# Fitting an antibody to the surface of FAD synthase

The site on FAD synthase from Methanocella paludicola posed a problem of mixed chemistry. Its helices, strands and loops set nonpolar side chains beside charged ones, and an antibody Fv had to bury the former while compensating the latter for lost water. All structures and outcomes here were model predictions rather than experimental results.

Target: MTRVVATGTFDILHPGHVLYLSEAGKLGDELYVIVARDSTIKHKRKPLVPENQRLFMVRALKCVDHAMLGSEDDMFKPIREIDPDIITIGFNQHWDEEALQRQLIERGLKAKVVRITKCDTAPYASSRHIREKIKESDC

Starting antibody: VH: QVQLVQSGAEVKKPGASVKVSCKASGYTYTGYYINWVRQAPGQGLEWMGEIFIPTGSTYYDEKFQGRVTMTRDTSISTAYMELSRLRSDDTAVYYCARKYERGEIYEEYWGQGTTVTVSS VL: DIQMTQSPSFLSASVGDRVTITCRASQSIINYLAWYQQKPEKAPKRLIYKASNLDSGVPSRFSGSGSGTEFTLTISSLQPEDFATYYCQQEMLPPYTFGQGTKLEIK

Computed backbone of the complex, before any changes:
Amino acid sequence: MTRVVATGTFDILHPGHVLYLSEAGKLGDELYVIVARDSTIKHKRKPLVPENQRLFMVRALKCVDHAMLGSEDDMFKPIREIDPDIITIGFNQHWDEEALQRQLIERGLKAKVVRITKCDTAPYASSRHIREKIKESDC
Amino acid sequence: QVQLVQSGAEVKKPGASVKVSCKASGYTYTGYYINWVRQAPGQGLEWMGEIFIPTGSTYYDEKFQGRVTMTRDTSISTAYMELSRLRSDDTAVYYCARKYERGEIYEEYWGQGTTVTVSS
Amino acid sequence: DIQMTQSPSFLSASVGDRVTITCRASQSIINYLAWYQQKPEKAPKRLIYKASNLDSGVPSRFSGSGSGTEFTLTISSLQPEDFATYYCQQEMLPPYTFGQGTKLEIK
């Protein structure tokens, strides 16, 4: 059984998120998604959508097997408990792929970092385009 | 079959804490939540919070935030709910409920309840 | 928080009657609504999940309907064992709040 973990804020859910999570799910048998808590987002503007609704939206996606809120103090705690084979990062996510891999190794975690590069369309910048694209998206 | 067996009745004084256990038995999927629900005498059901068993991720109702702690020990298939700084209106039956939802599967099992009485 | 309001709070009926209980949500919960039966000194028993799906082992005289903000539990022909308190619960956004309950009594 191959377990995949994906993480993110998923503020205003859009087709780019669905594509990312769908591609992550194809890498394994179970997809766990860790949704960032409002309290742990400190280097950028707070999400518009509260964490309980962001969690609900992610949990409702067909490609997601389990969704949960992240840790308030140790981002690696839920990862350690899941003990995944793969941790994914999105095309535009902030992570240095090699640095994340080193952090996992230092913590004794087996997970391999995989960047999901199938994102040929940029996320839509306007809410109008996002609404229209959501109506057309697959998942 | 899945069974949830809760710890026995407790009598506590105001200001104390209580820790109720909920032990799951039977073959089950591991990706589930335990919910804690209480019911004061003659009153309705009140949702307190949930814990995602694989990771210990929690969400508490705001009215219990700061007084409730939900934990689990996966090695003995047991979830715990601890309520601190008890007061007389915390007198209730406390239930655990196991909820599992994946795909088209919607499973739910309830413990028998644990009576907690808070009196001087 | 999503508030759930049940009506009526009390209902008196005879065996064989058709009974309906209504649950209203303060905002849309789509179809994320469960119905429970609770007998005195017993744990709640889920009857309906996702507004209209009958749980395993629940008699077919029970049915649920509705979506959005208004939901109905129907018992088509009341039986002696159906005298209990009934609760709805929204399961969309935590906190997963319950309605205040409807006590169904024998006339």

Numbering is sequential along each chain. Each variant was built on and compared with the reference, the best design up to that point.

## Heavy-chain T55V with light-chain E91Q and P94F

Heavy-chain T55 lay against target M68, P78, E81 and I82. Light-chain E91 had no steady contact, while P94 touched target N52 and made a backbone hydrogen bond to it. With T55V, E91Q and P94F made, binding was predicted to be better, and this variant became the reference.

Valine kept the same neighbours, and phenylalanine also reached target L55. Heavy-chain E50 gained a salt bridge to target R59, while heavy-chain Y33 and light-chain Y96 each lost a hydrogen bond. Greater nonpolar burial may have helped, but no change was isolated.

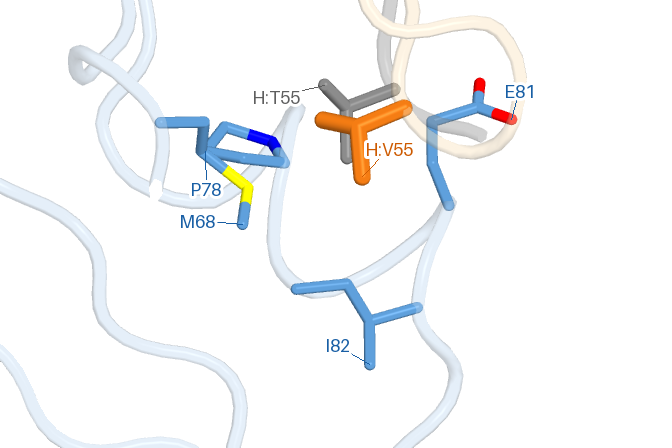
Heavy-chain T55V (old side chain gray, new orange) beside target M68, P78, E81 and I82 (blue). Each close-up shows one of several predicted models, with close polar atoms joined by dashes; a bond that most other predictions lack is treated as absent in the text.

## Heavy-chain Y29R with light-chain F94P

Heavy-chain Y29 had no steady contact, and light-chain F94 touched target N52 and L55. Carrying Y29R and F94P, the antibody was predicted to bind more loosely. The L55 contact and the salt bridge to target R59 disappeared, suggesting a cost from restoring proline, although Y29R could have contributed.

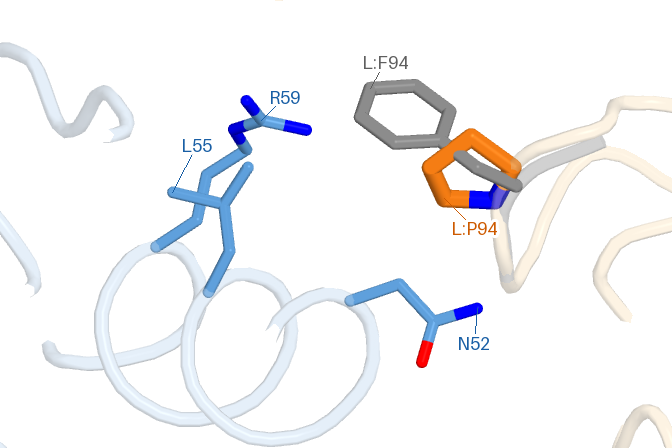
Light-chain F94P with target N52, L55 and R59.

## Heavy-chain Y33T with light-chain Y96W

Heavy-chain Y33 leaned on and hydrogen-bonded to target R59, which light-chain Y96 only grazed. For the Y33T and Y96W variant, predicted affinity rose, making it the reference. Neither new residue held a steady contact, and light-chain F94 lost its packing, so the contacts did not explain the gain.

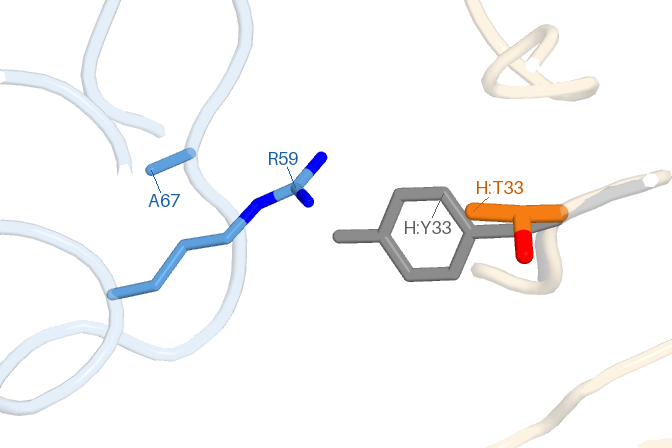
Heavy-chain Y33T with target R59 and A67.

## Heavy-chain R102H

Heavy-chain R102 formed salt bridges with target E30 and D65. The computed effect of R102H on binding was about neutral, and arginine stayed. Histidine touched and hydrogen-bonded to D65, perhaps offsetting the lost ion pairs.

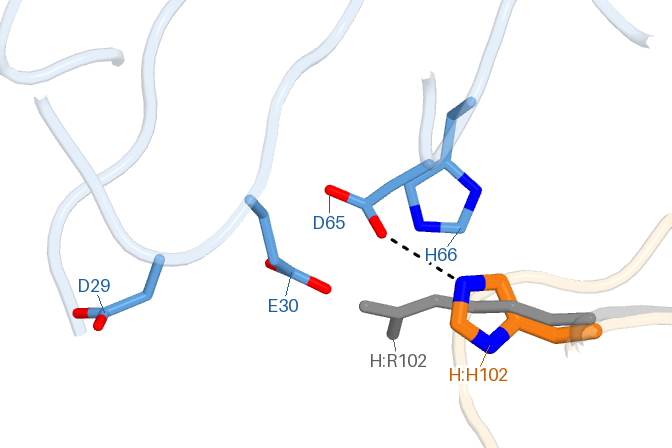
Heavy-chain R102H with target D29, E30, D65 and H66.

## Heavy-chain S57T

Heavy-chain S57 touched target M68 and hydrogen-bonded to the backbone of target L69. The S57T change hurt predicted binding. Threonine scarcely reached either residue, possibly because its extra methyl displaced the hydroxyl.

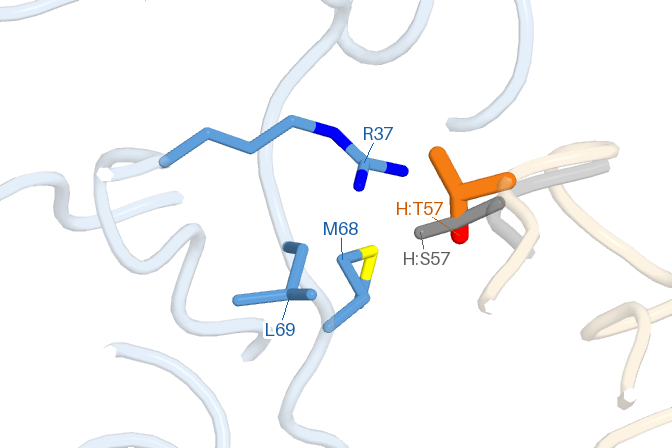
Heavy-chain S57T with target R37, M68 and L69.

## Heavy-chain F52Y

Heavy-chain F52 rested on target strand residues Y32, H66 and M68. With F52Y made, binding was expected to be poorer. Tyrosine gained a hydrogen bond to H66 but lost contact with target Y32, suggesting that the bond did not repay the lost packing.

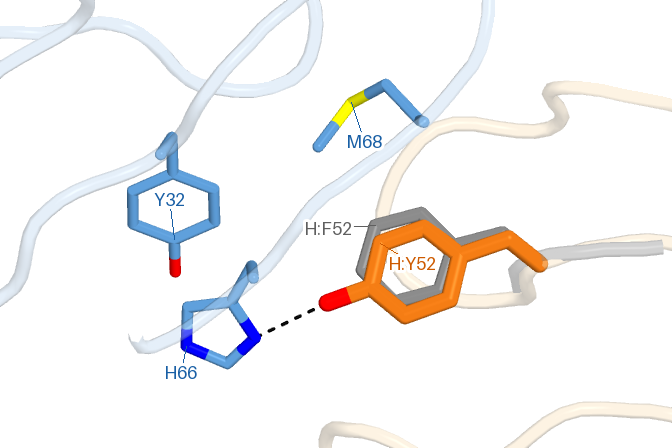
Heavy-chain F52Y with target Y32, H66 and M68.

## Light-chain L93V

Light-chain L93 lay against Q53 and F56 on a target helix. With L93V, the antibody was predicted to bind far more loosely. No reliable model of the complex emerged, but the shorter, beta-branched valine may have failed to reach the helix.

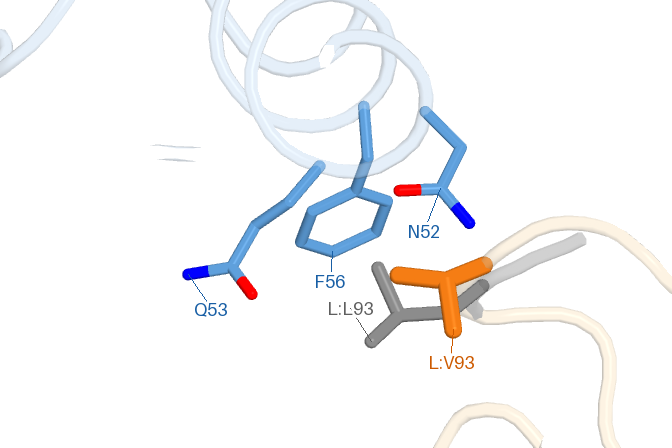
Light-chain L93V with target N52, Q53 and F56.

## Heavy-chain P54S and Y59L with light-chain L93W

Heavy-chain P54 grazed target E81, heavy-chain Y59 touched target N52 and L69, and light-chain L93 met target Q53 and F56. For the P54S, Y59L and L93W variant, predicted affinity fell steeply. The antibody could not be placed with confidence, and the cost could not be assigned to one change.

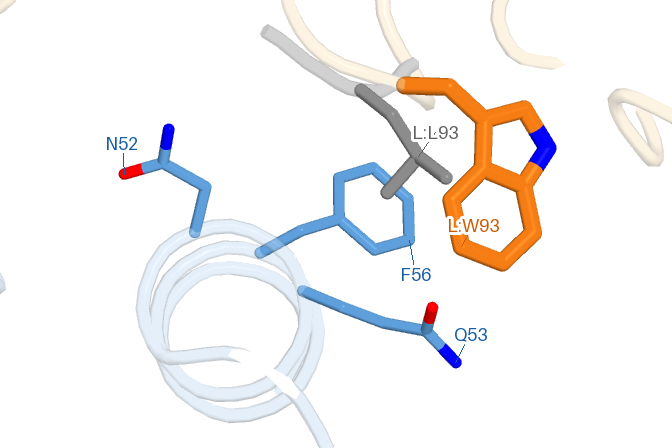
Light-chain L93W with target N52, Q53 and F56.

## Heavy-chain E50Q, S57P and R102H

In the heavy chain, E50 paired with target R59, S57 met target M68 and L69, and R102 paired with target E30 and D65. The computed effect of E50Q, S57P and R102H was strongly unfavorable for binding, and the bound geometry was uncertain. Because R102H alone had been tolerated, suspicion fell on removing the glutamate charge, the serine hydroxyl or both.

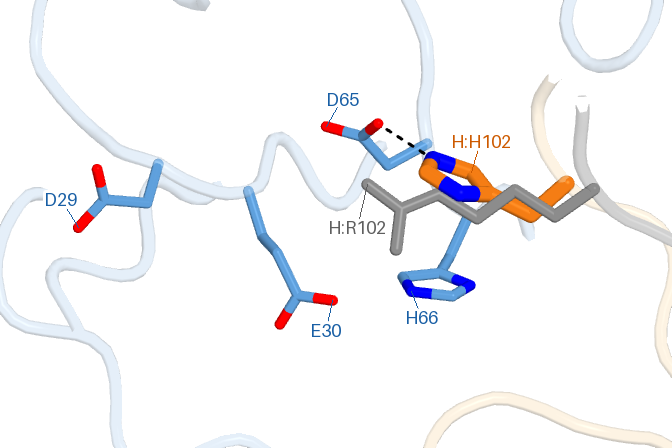
Heavy-chain R102H with target D29, E30, D65 and H66.

## Heavy-chain T30E and G31L with light-chain F94W

Heavy-chain T30 had no steady contact, heavy-chain G31 brushed target H66, and the light-chain F94 backbone bonded to target N52. Together, T30E, G31L and F94W hurt predicted binding. Glutamate found no partner and leucine grazed target E30, while tryptophan kept the bond and added packing against target L55, F56 and R59. These contacts left the decline unexplained.

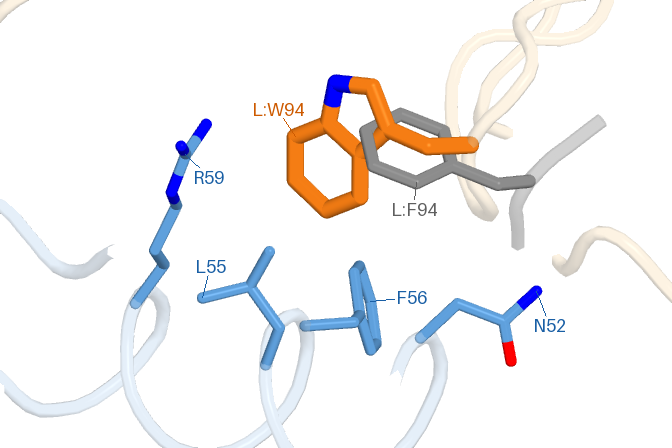
Light-chain F94W with target N52, L55, F56 and R59.

## Heavy-chain T58D

The backbone of heavy-chain T58 hydrogen-bonded to target R37. With T58D made, predicted binding was comparable, and the reference stood. Aspartate kept the bond and added a salt bridge to R37, whose benefit may have been cancelled by the cost of dehydrating two charges.

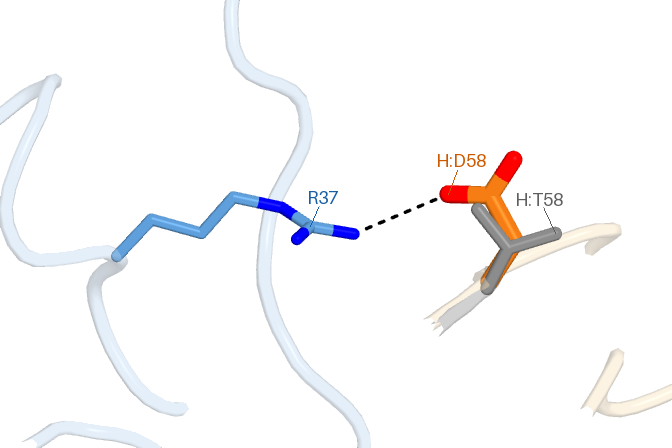
Heavy-chain T58D with target R37.

## Heavy-chain Y29R and G56S

Neither heavy-chain Y29 nor G56 touched the target steadily. With Y29R and G56S, the antibody was predicted to bind much like the reference, which was retained. The serine backbone bonded to target E81 and light-chain F94 regained its packing, without evident net benefit.

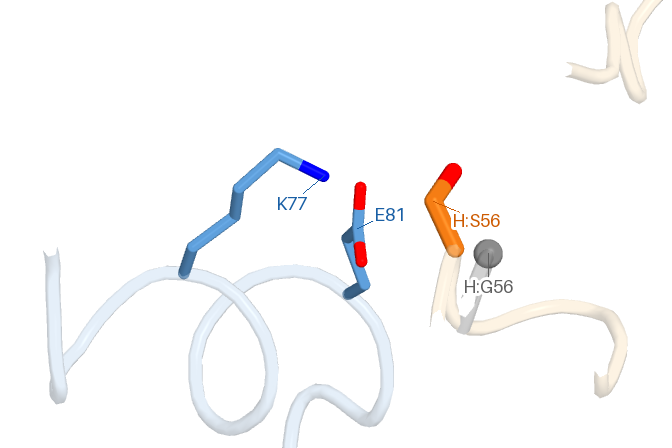
Heavy-chain G56S with target K77 and E81.

## Heavy-chain P54L

Heavy-chain P54, in CDR-H2, only brushed target E81. For the P54L variant, predicted affinity rose sharply, and it became the reference.

Leucine settled against target Y32, E81 and I82. Heavy-chain G31 and Y100 engaged target H66, and heavy-chain R102 bonded to the backbone of target D29, although heavy-chain V55 and Y59 each lost a contact. Leucine probably filled unused space between strand and helix, and removing proline may also have let the loop adjust.

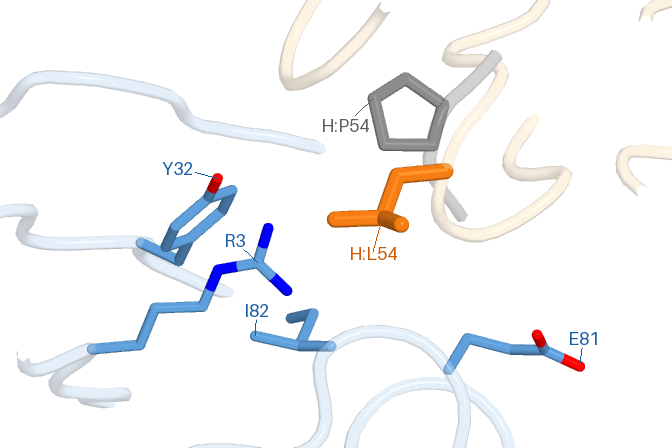
Heavy-chain P54L with target R3, Y32, E81 and I82.

## Light-chain M92K and F94N

Light-chain M92 touched target F56, and in this reference light-chain F94 lay against target N52 and L55. The modelled effect of M92K with F94N was strongly unfavorable for binding. Lysine still met F56, but asparagine kept only the backbone bond to N52, and heavy-chain G31 and Y100 released target H66. Polar side chains probably suited this nonpolar helix face poorly.

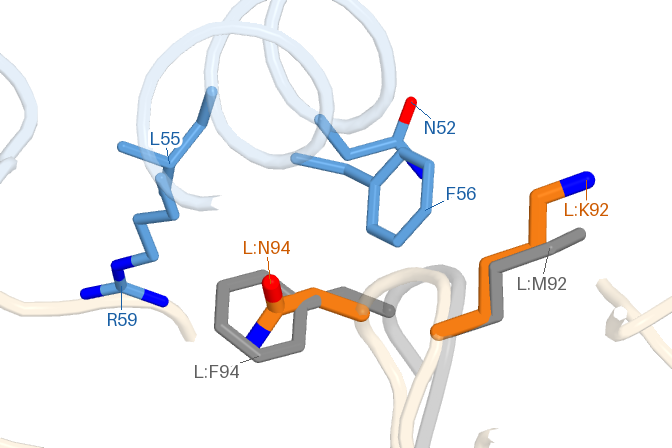
Light-chain F94N and M92K with target N52, L55, F56 and R59.

## Heavy-chain R102I

Heavy-chain R102 engaged target D29, E30 and D65. The R102I change hurt predicted binding. Isoleucine touched only target H66, and packing elsewhere against target Y32 and L55 diminished. Unlike arginine or histidine, it offered the acidic patch no hydrogen bond, a plausible reason for the loss.

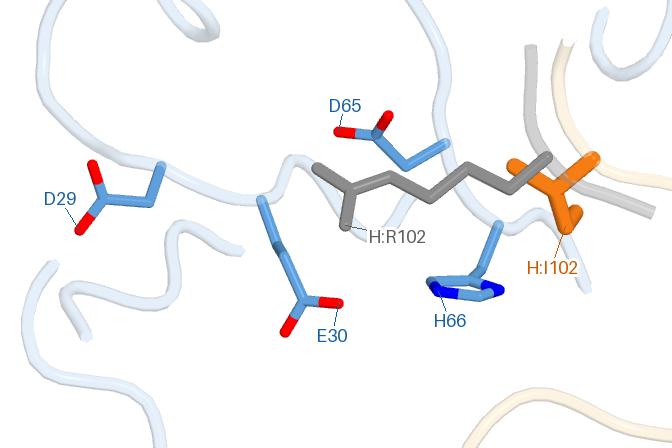
Heavy-chain R102I with target D29, E30, D65 and H66.

## Heavy-chain S57M with light-chain L93T

Heavy-chain S57 met target M68 and L69, while light-chain L93 covered target Q53 and F56. With S57M and L93T made, binding was expected to be far poorer. No dependable structure resulted, and since both positions had been sensitive individually, either change could have been responsible.

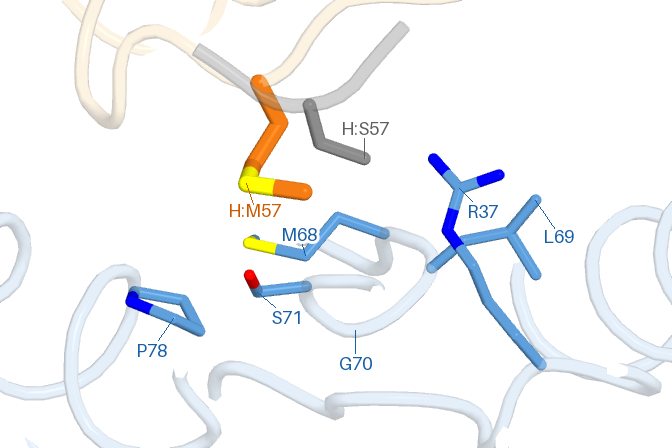
Heavy-chain S57M with target residues including R37, M68 and L69.

## Heavy-chain V55T with light-chain F94L

Heavy-chain V55 touched target M68, P78 and I82, and light-chain F94 touched target N52 and L55. Carrying V55T and F94L, the antibody was predicted to bind more loosely. Threonine exchanged M68 for target E81, and leucine kept only the backbone bond to N52. Reduced nonpolar burial at either site could have explained the decline.

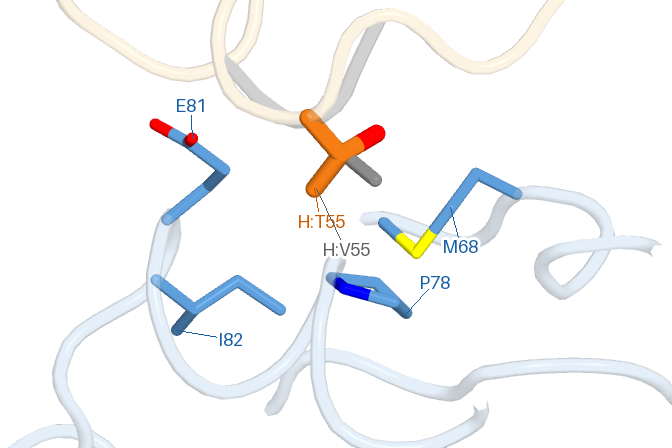
Heavy-chain V55T with target M68, P78, E81 and I82.

## The resulting design and the site's preferences

The best design combined heavy-chain Y33T, P54L and T55V with light-chain E91Q, P94F and Y96W, and was predicted to bind far better than the starting antibody.

Final sequence: VH: QVQLVQSGAEVKKPGASVKVSCKASGYTYTGYTINWVRQAPGQGLEWMGEIFILVGSTYYDEKFQGRVTMTRDTSISTAYMELSRLRSDDTAVYYCARKYERGEIYEEYWGQGTTVTVSS VL: DIQMTQSPSFLSASVGDRVTITCRASQSIINYLAWYQQKPEKAPKRLIYKASNLDSGVPSRFSGSGSGTEFTLTISSLQPEDFATYYCQQQMLFPWTFGQGTKLEIK

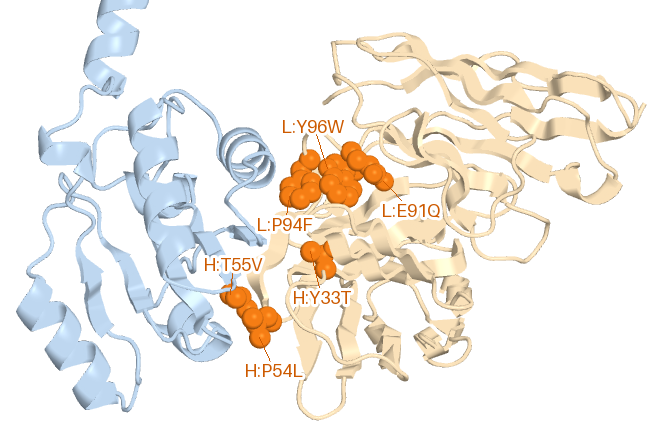
The final complex, with the target pale blue, the antibody pale orange and the changed side chains as orange spheres.

The predictions favored nonpolar cover over two patches. Heavy-chain F52, L54 and V55 supplied aromatic and aliphatic side chains around target Y32, M68 and I82, with P54L the only gain traced to a single change. Light-chain Y32, M92, L93 and F94 covered the helix bearing target L55 and F56, where leucine was preferred at position 93. Every variant replacing F94 fared worse, though each carried other changes.

Around these patches, the favored design placed a small hydroxyl at heavy-chain 57 beside the target L69 backbone and a hydrogen-bond donor at heavy-chain 102 beside target D65. It also paired heavy-chain E50 with target R59, a salt bridge never tested alone. The predictions argued against enlarging heavy-chain S57, adding a hydroxyl to heavy-chain F52, shortening light-chain L93, making its neighbours polar, or facing the acidic patch with hydrocarbon. An extra hydrogen bond or salt bridge did not by itself ensure better predicted binding.